The binder covers a patch of helices and neighbouring loops on its target, a HIT domain-containing protein. The surface mixes charged, polar and nonpolar side chains.

Target sequence: MCDFCDNNILQKQSLFFNDIAGFIYPRKPVIFGHVMLVPKRHVEYFYDLTDIEIIEMRNLIKKLFEGFKNIHHATGFNLFTNNGQKADQHIPHVHWQIFMRFNNEKYSPYDVLNGKIDRENISSLDKEWEKRKDRIAKLIKH

Starting design, a helical minibinder of 75 residues: MTEEEEVEAVFARASAEARRRGVTEEDIRNFLEENYPEGLVREFKSQGAETLPALARQAAERIVSYAEGMRKLSQ

The binder's second helix faces target E128, R132 and R135 and reaches target F32 and H72. The following loop and third helix meet the target loop bearing N104 and K106. The fourth helix runs along target I71, H72, H73, K138, L139 and H142. All structures and outcomes here are computed rather than measured, and real binding may differ.

Each trial makes two substitutions in the best binder so far, called the template, and is compared with it. Substitutions are carried forward only when the variant becomes the new template.

Trial 1. What happens when E33D shortens an acid in the second helix and R62K exchanges bases in the fourth?

Result: Predicted binding is weaker. In the template, binder E33 forms a salt bridge with target R132 despite lying near the target acids E120 and E128, and binder R62 rests against target H73. The variant cannot be placed reliably, so what the shorter side chains do is unknown.

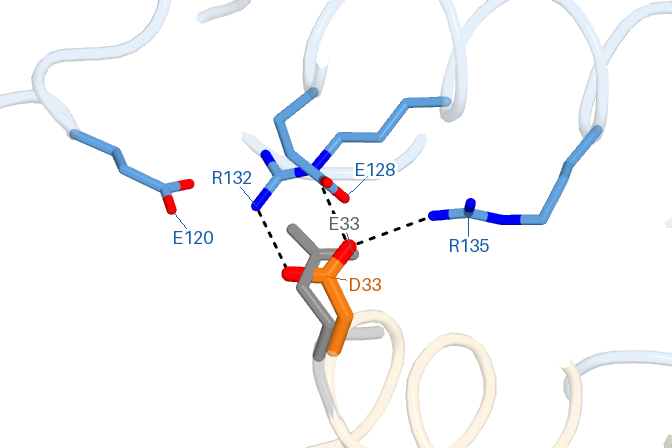
E33D, with the old side chain in gray, the new one in orange, and target E120, E128, R132 and R135 in blue. In every panel, a dashed line is a polar contact in that particular model; the discussion ignores those that don't recur across predictions.

Trial 2. How does the design respond to G39Y, in the third helix, together with R62N?

Result: Predicted affinity decreases sharply. Binder G39 only grazes target N104 in the template. A tyrosine might crowd that loop, and asparagine might fall short of target H73, but the variant has no trustworthy bound structure to support either idea.

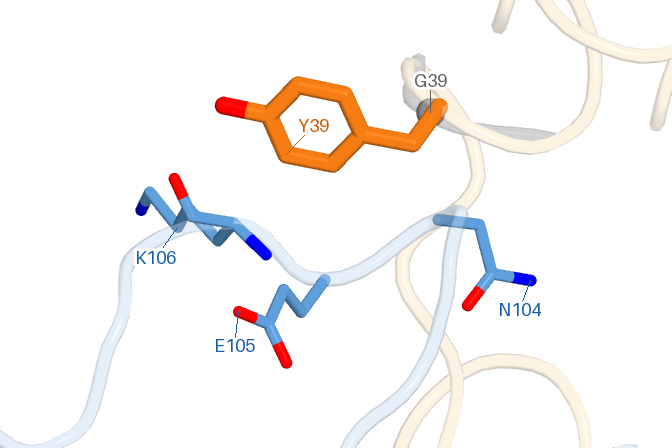
G39Y laid onto the template's pose, beside target N104, E105 and K106.

Trial 3. What if E33Q removes a negative charge while Y36D adds one in the binder's loop?

Result: The pair is predicted to be very damaging. Glutamine cannot form the salt bridge to target R132, and aspartate lacks the ring that binder Y36 lays against target K106. Either loss could matter, though the variant's placement is too uncertain to show new contacts.

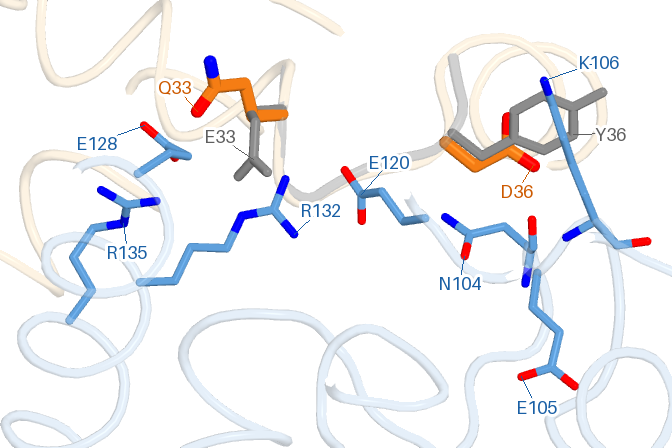
E33Q and Y36D, with target residues including K106, E128 and R132.

Trial 4. What follows from replacing two acids with neutral residues, through E34M and E43Q?

Result: This is expected to hurt. Binder E34 sits against target F32 and H72 and pairs with target R135, whereas binder E43, in the third helix, hardly reaches target N104. Losing the charge pair is a plausible cause, but no dependable model of this complex emerges.

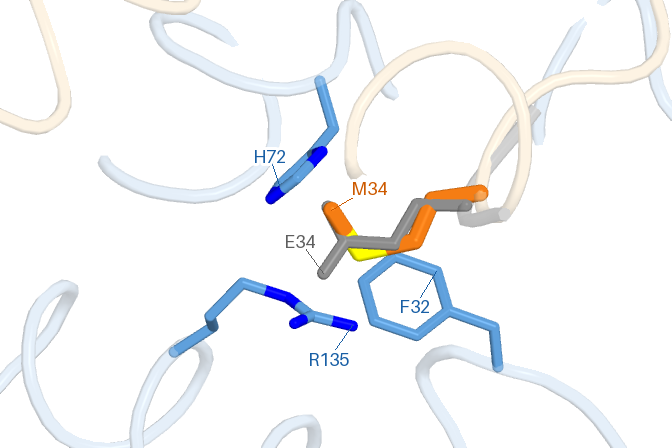
E34M beside target F32, H72 and R135.

Trial 5. How does the binder fare with A9R, in the first helix, and E33S?

Result: Predicted affinity increases greatly, and this variant becomes the template. Binder position 9 has no lasting contact with the target before or after. Binder S33 gives up the salt bridge but hydrogen-bonds to target E128 and R132, with a backbone hydrogen bond to the latter as well. A small hydroxyl can donate and accept hydrogen bonds, so it probably suits this mixed-charge spot better than an acid repelled by its neighbours. A contribution from A9R cannot be excluded.

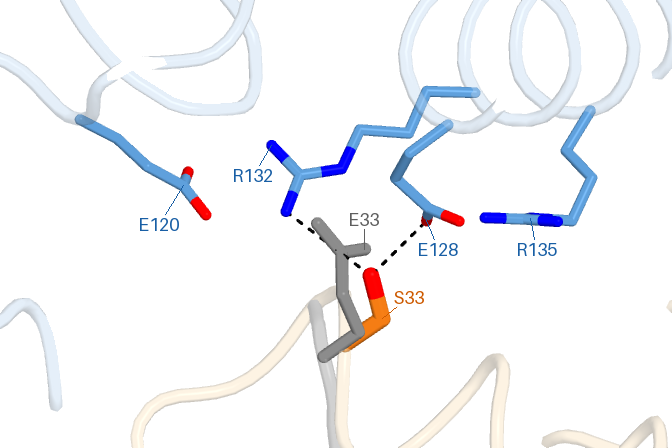
E33S among target E120, E128, R132 and R135.

Trial 6. What do two aspartates in the second helix, N30D and E34D, do?

Result: They are predicted to be advantageous, and both enter the template. At binder position 30, a hydrogen bond to target R135 becomes a salt bridge. Binder D34 still touches target F32 and H72 and now pairs with target R132 as well as R135, although it lies near target E128. The added attraction to the arginines seems to outweigh that repulsion.

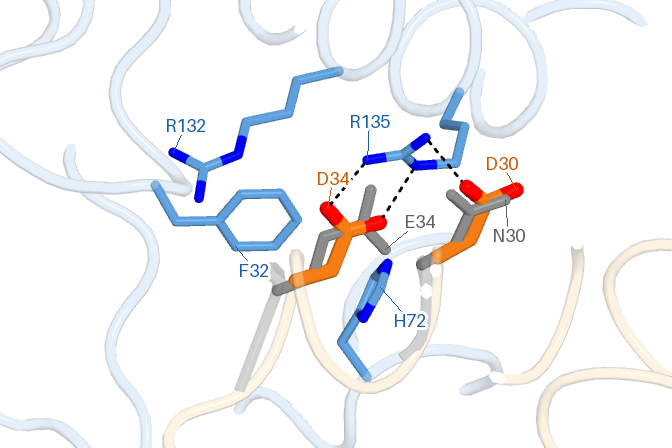
N30D and E34D with target F32, H72, R132 and R135.

Trial 7. What if D34E restores the longer acid and Y36P puts proline in the loop?

Result: The combination is expected to diminish binding. Binder E34 keeps the salt bridge to target R135 but loses the one to target R132. Proline still meets target K106, while binder E43 trades a hydrogen bond to target N104 for contact with target N103. The lost polar bonds or a more constrained loop could be responsible.

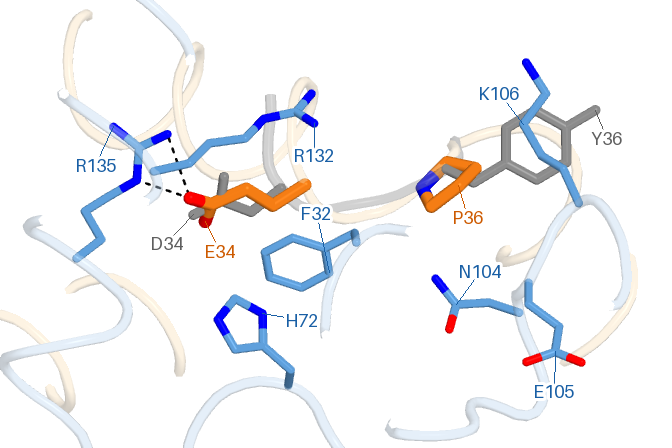
D34E and Y36P, with target residues including F32, K106, R132 and R135.

Trial 8. How do L40M, in the third helix, and R62Q affect the design?

Result: Predicted affinity decreases. Binder L40 leans on target N104, which the more flexible methionine scarcely reaches. Binder Q62 hydrogen-bonds to target H73 where arginine lies against it. Binder Y36 also shifts from target K106 to F102 and N104, and binder N35 replaces D34 as a partner of target H72. The new contacts apparently do not repay the lost ones.

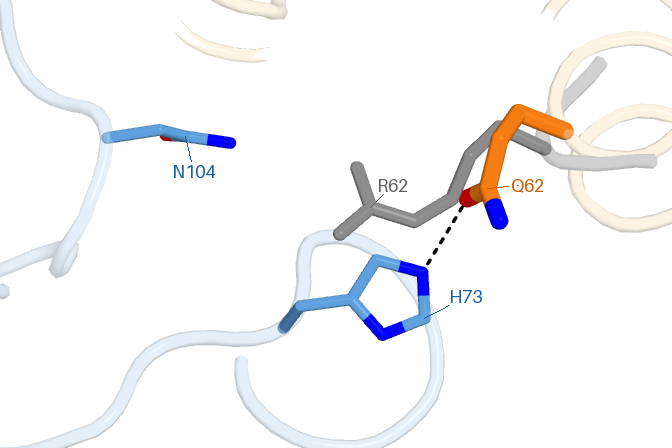
R62Q near target H73 and N104.

Trial 9. What comes of combining S33G with R62K?

Result: Predicted binding is much weaker. Glycine keeps the backbone hydrogen bond to target R132 but has no hydroxyl for target E128 and R132, and lysine only brushes target H73. Binder D34 also loses its bridge to target R132, and binder L40 leaves target N104. This suggests that serine offers more than small size, though R62K may share the blame.

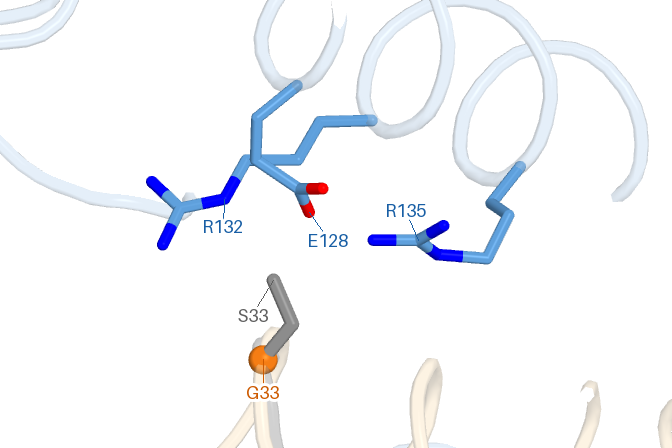
S33G facing target E128, R132 and R135.

Trial 10. What is the effect of D30G alongside R62Q?

Result: These substitutions are expected to hurt. Glycine gives up the salt bridge and nearly all contact with target R135, while binder Q62 again hydrogen-bonds to target H73. Binder S33 gains a hydrogen bond to target R135 and binder Y36 reaches target E105, but binder L40 slips off target N104. The missing charge pair is a likely contributor.

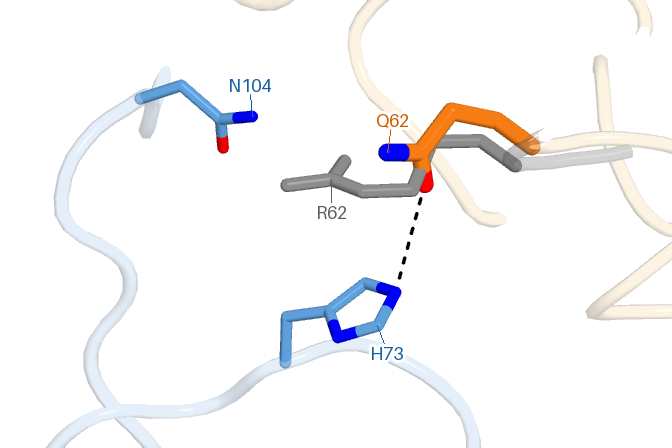
R62Q with target H73 and N104.

Trial 11. How do Y36R and G39P play out opposite the target loop?

Result: They are predicted to diminish binding greatly. Binder R36 finds no stable partner, perhaps because target K106 repels it. Proline does settle against target N104, but binder L40 loses its contact with that residue and binder E43 its hydrogen bond, so the new packing appears to be a poor exchange.

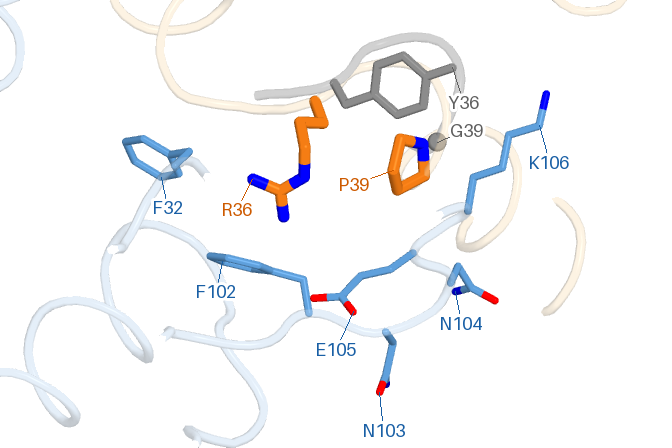
Y36R and G39P beside target F32 and the target loop from F102 to K106.

Trial 12. What happens when the fourth helix takes both R62Q and L73E?

Result: A large decrease in predicted affinity follows. Binder L73 nestles against the nonpolar target residues I71 and L139. Glutamate keeps target I71 and hydrogen-bonds to target H142, but loses target L139. Binder Q62 bonds to target H73 as before. Drawing a charge out of water onto a greasy patch is costly, which may explain why this pair fares so poorly.

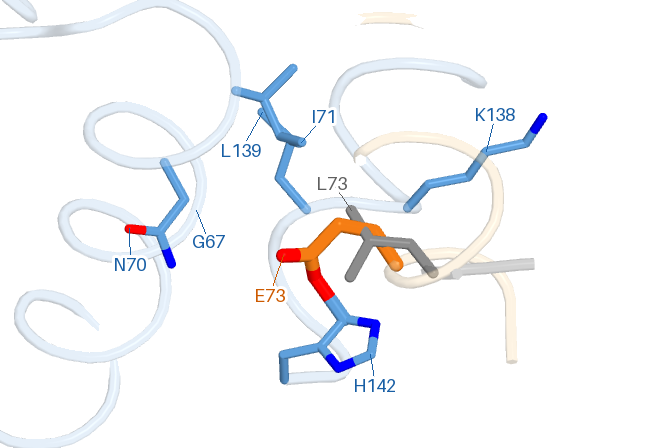
L73E, with target residues including I71, K138, L139 and H142.

Trial 13. What do D27E, in the second helix, and E38P, in the third, bring about?

Result: The pair is expected to boost binding and joins the template. Neither position holds a steady contact with the target before or after, and the only gain is that binder E43 fits more closely against target N104. The contacts do little to explain the outcome. Proline near the start of a helix may steady the local backbone, but that is conjecture.

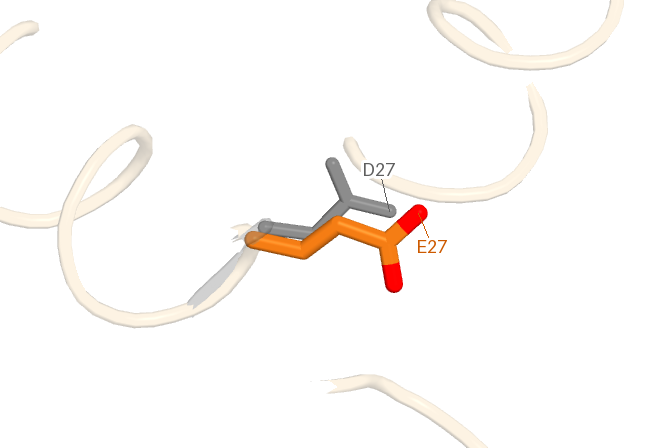
D27E, with no target residue close enough to be drawn.

Trial 14. What if R29E, in the second helix, and Y36D make the binder more negative?

Result: Predicted binding is weaker. Binder position 29 has no steady target partner in either form. Binder D36 abandons target K106 and only skims target N104, from which the packing of binder L40 and E43 is also lost. New hydrogen bonds from binder N35 to target H72 and from binder R42 to the backbone of target N104 seem insufficient to compensate.

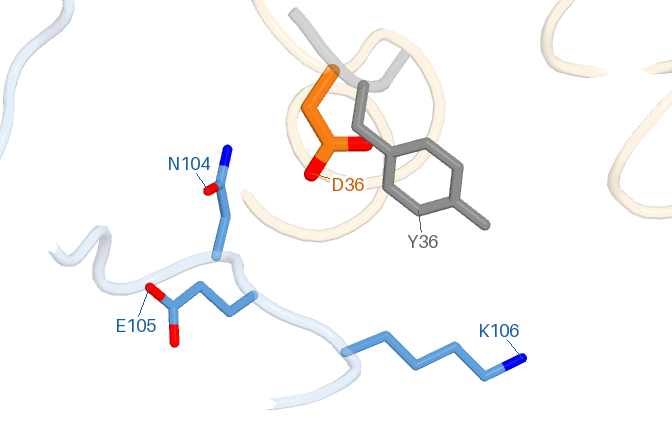
Y36D beside target N104, E105 and K106.

Trial 15. How does the design respond to R62K and Y66F in the fourth helix?

Result: The change is predicted to be damaging. Yet binder F66 covers target I71 and H72 as tyrosine does, lysine both touches and hydrogen-bonds to target H73, and binder D30 gains a salt bridge to target K131. These contacts do not account for the result.

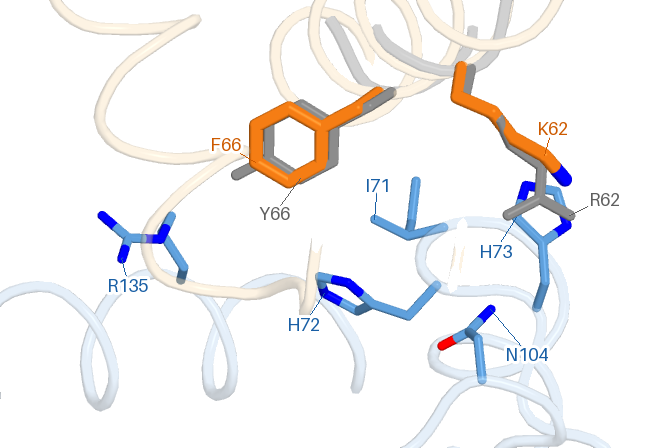
R62K and Y66F, with target residues including I71, H72 and H73.

Trial 16. What follows from G39Q and E43D, both in the third helix?

Result: Predicted affinity decreases steeply. Glutamine gains contact with target N104, but the shortened acid at binder position 43 loses both its hydrogen bond and its close fit there. Farther off, binder S74 loses its hydrogen bond to target K138. Glutamate's reach may matter, as may leaving glycine at position 39, and this pair cannot separate the two.

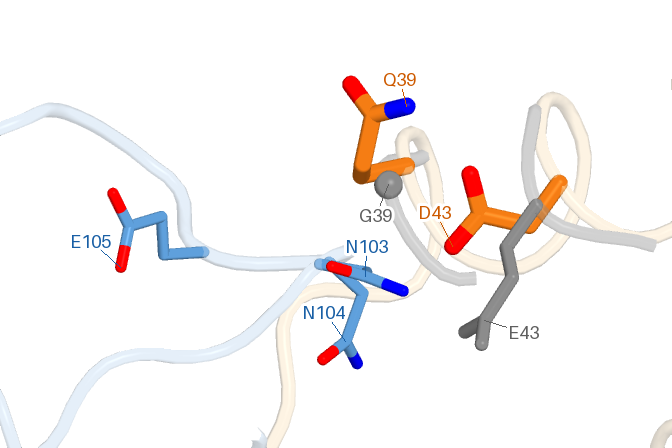
G39Q and E43D next to target N103, N104 and E105.

Trial 17. What is the effect of pairing D30V with Y66R?

Result: This is expected to hurt considerably. Valine touches target R135 but cannot pair with its charge. Binder R66 keeps target H72, loses target I71 and brings a positive charge near target R135, so attraction to that arginine probably gives way to repulsion. Binder D34 also parts from target H72, and binder E43 moves from target N104 to N103.

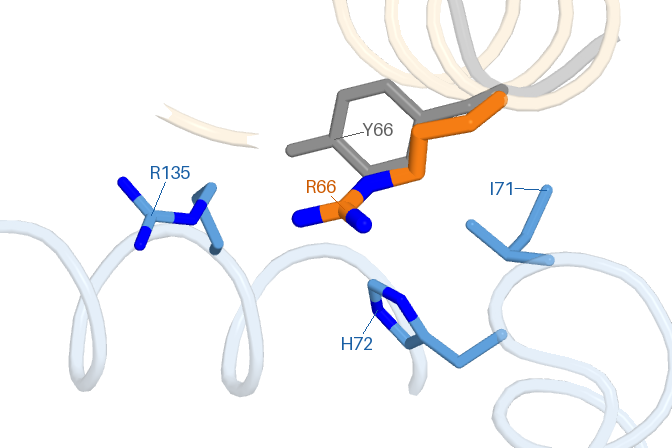
Y66R with target I71, H72 and R135.

Trial 18. What if D30N restores the starting amide, together with Y36D?

Result: Binding is predicted to be weaker. The salt bridge to target R135 reverts to a hydrogen bond, and binder D36 again loses target K106. Much of the rearrangement in trial 14 recurs, with binder D34 leaving target H72 and binder L40 leaving target N104. This suggests that the tyrosine helps position its neighbours.

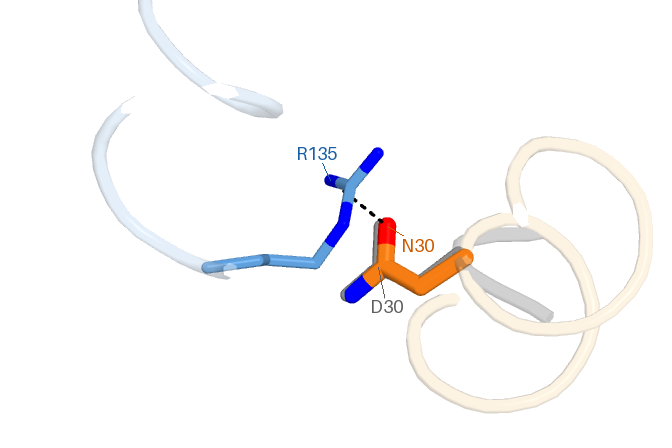
D30N beside target R135.

The best design overall is the template from trial 13, carrying A9R, D27E, N30D, E33S, E34D and E38P. Its predicted binding is much stronger than that of the starting design, and its interface is modelled with confidence.

Final sequence: MTEEEEVERVFARASAEARRRGVTEEEIRDFLSDNYPPGLVREFKSQGAETLPALARQAAERIVSYAEGMRKLSQ

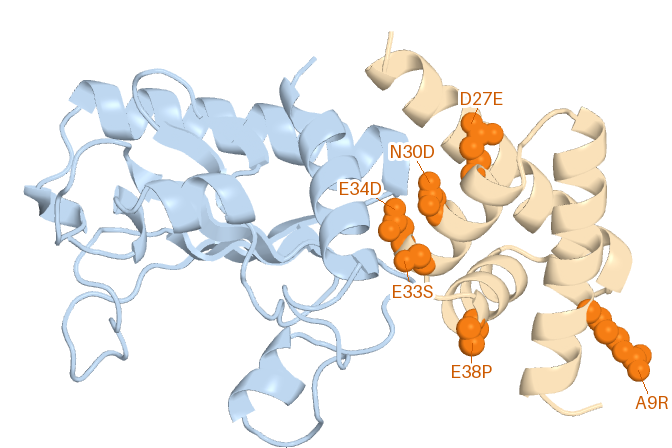
The whole final complex, with the target in pale blue, the binder in pale orange, and side chains that differ from the start as orange spheres.

Because substitutions come in pairs, the preferences of single positions are inferences. On the binder's second helix, the predictions favor aspartates at 30 and 34 to pair with target R135, and a small hydroxyl, serine, at 33 to hydrogen-bond with target E128, R132 and R135. Opposite the target loop, they favor aromatic binder Y36 against target K106, with binder L40 and the long acid E43 against target N104, and glycine left at 39. Binder R9, E27 and P38 belong to favored pairs without making steady target contacts.

On the fourth helix, the predictions favor keeping binder R62 against target H73, binder Y66 over target I71 and H72, and nonpolar binder L73 against target I71 and L139. Binder M70 and S74 complete this face but are never varied.

The predictions argue against removing the acids that face target R135, bringing a positive charge near that arginine or target K106, replacing the ring at binder position 36, and putting a charge on the nonpolar patch at target I71 and L139. Even conservative exchanges at binder positions 43, 62 and 66 appear only in variants with weaker predicted binding.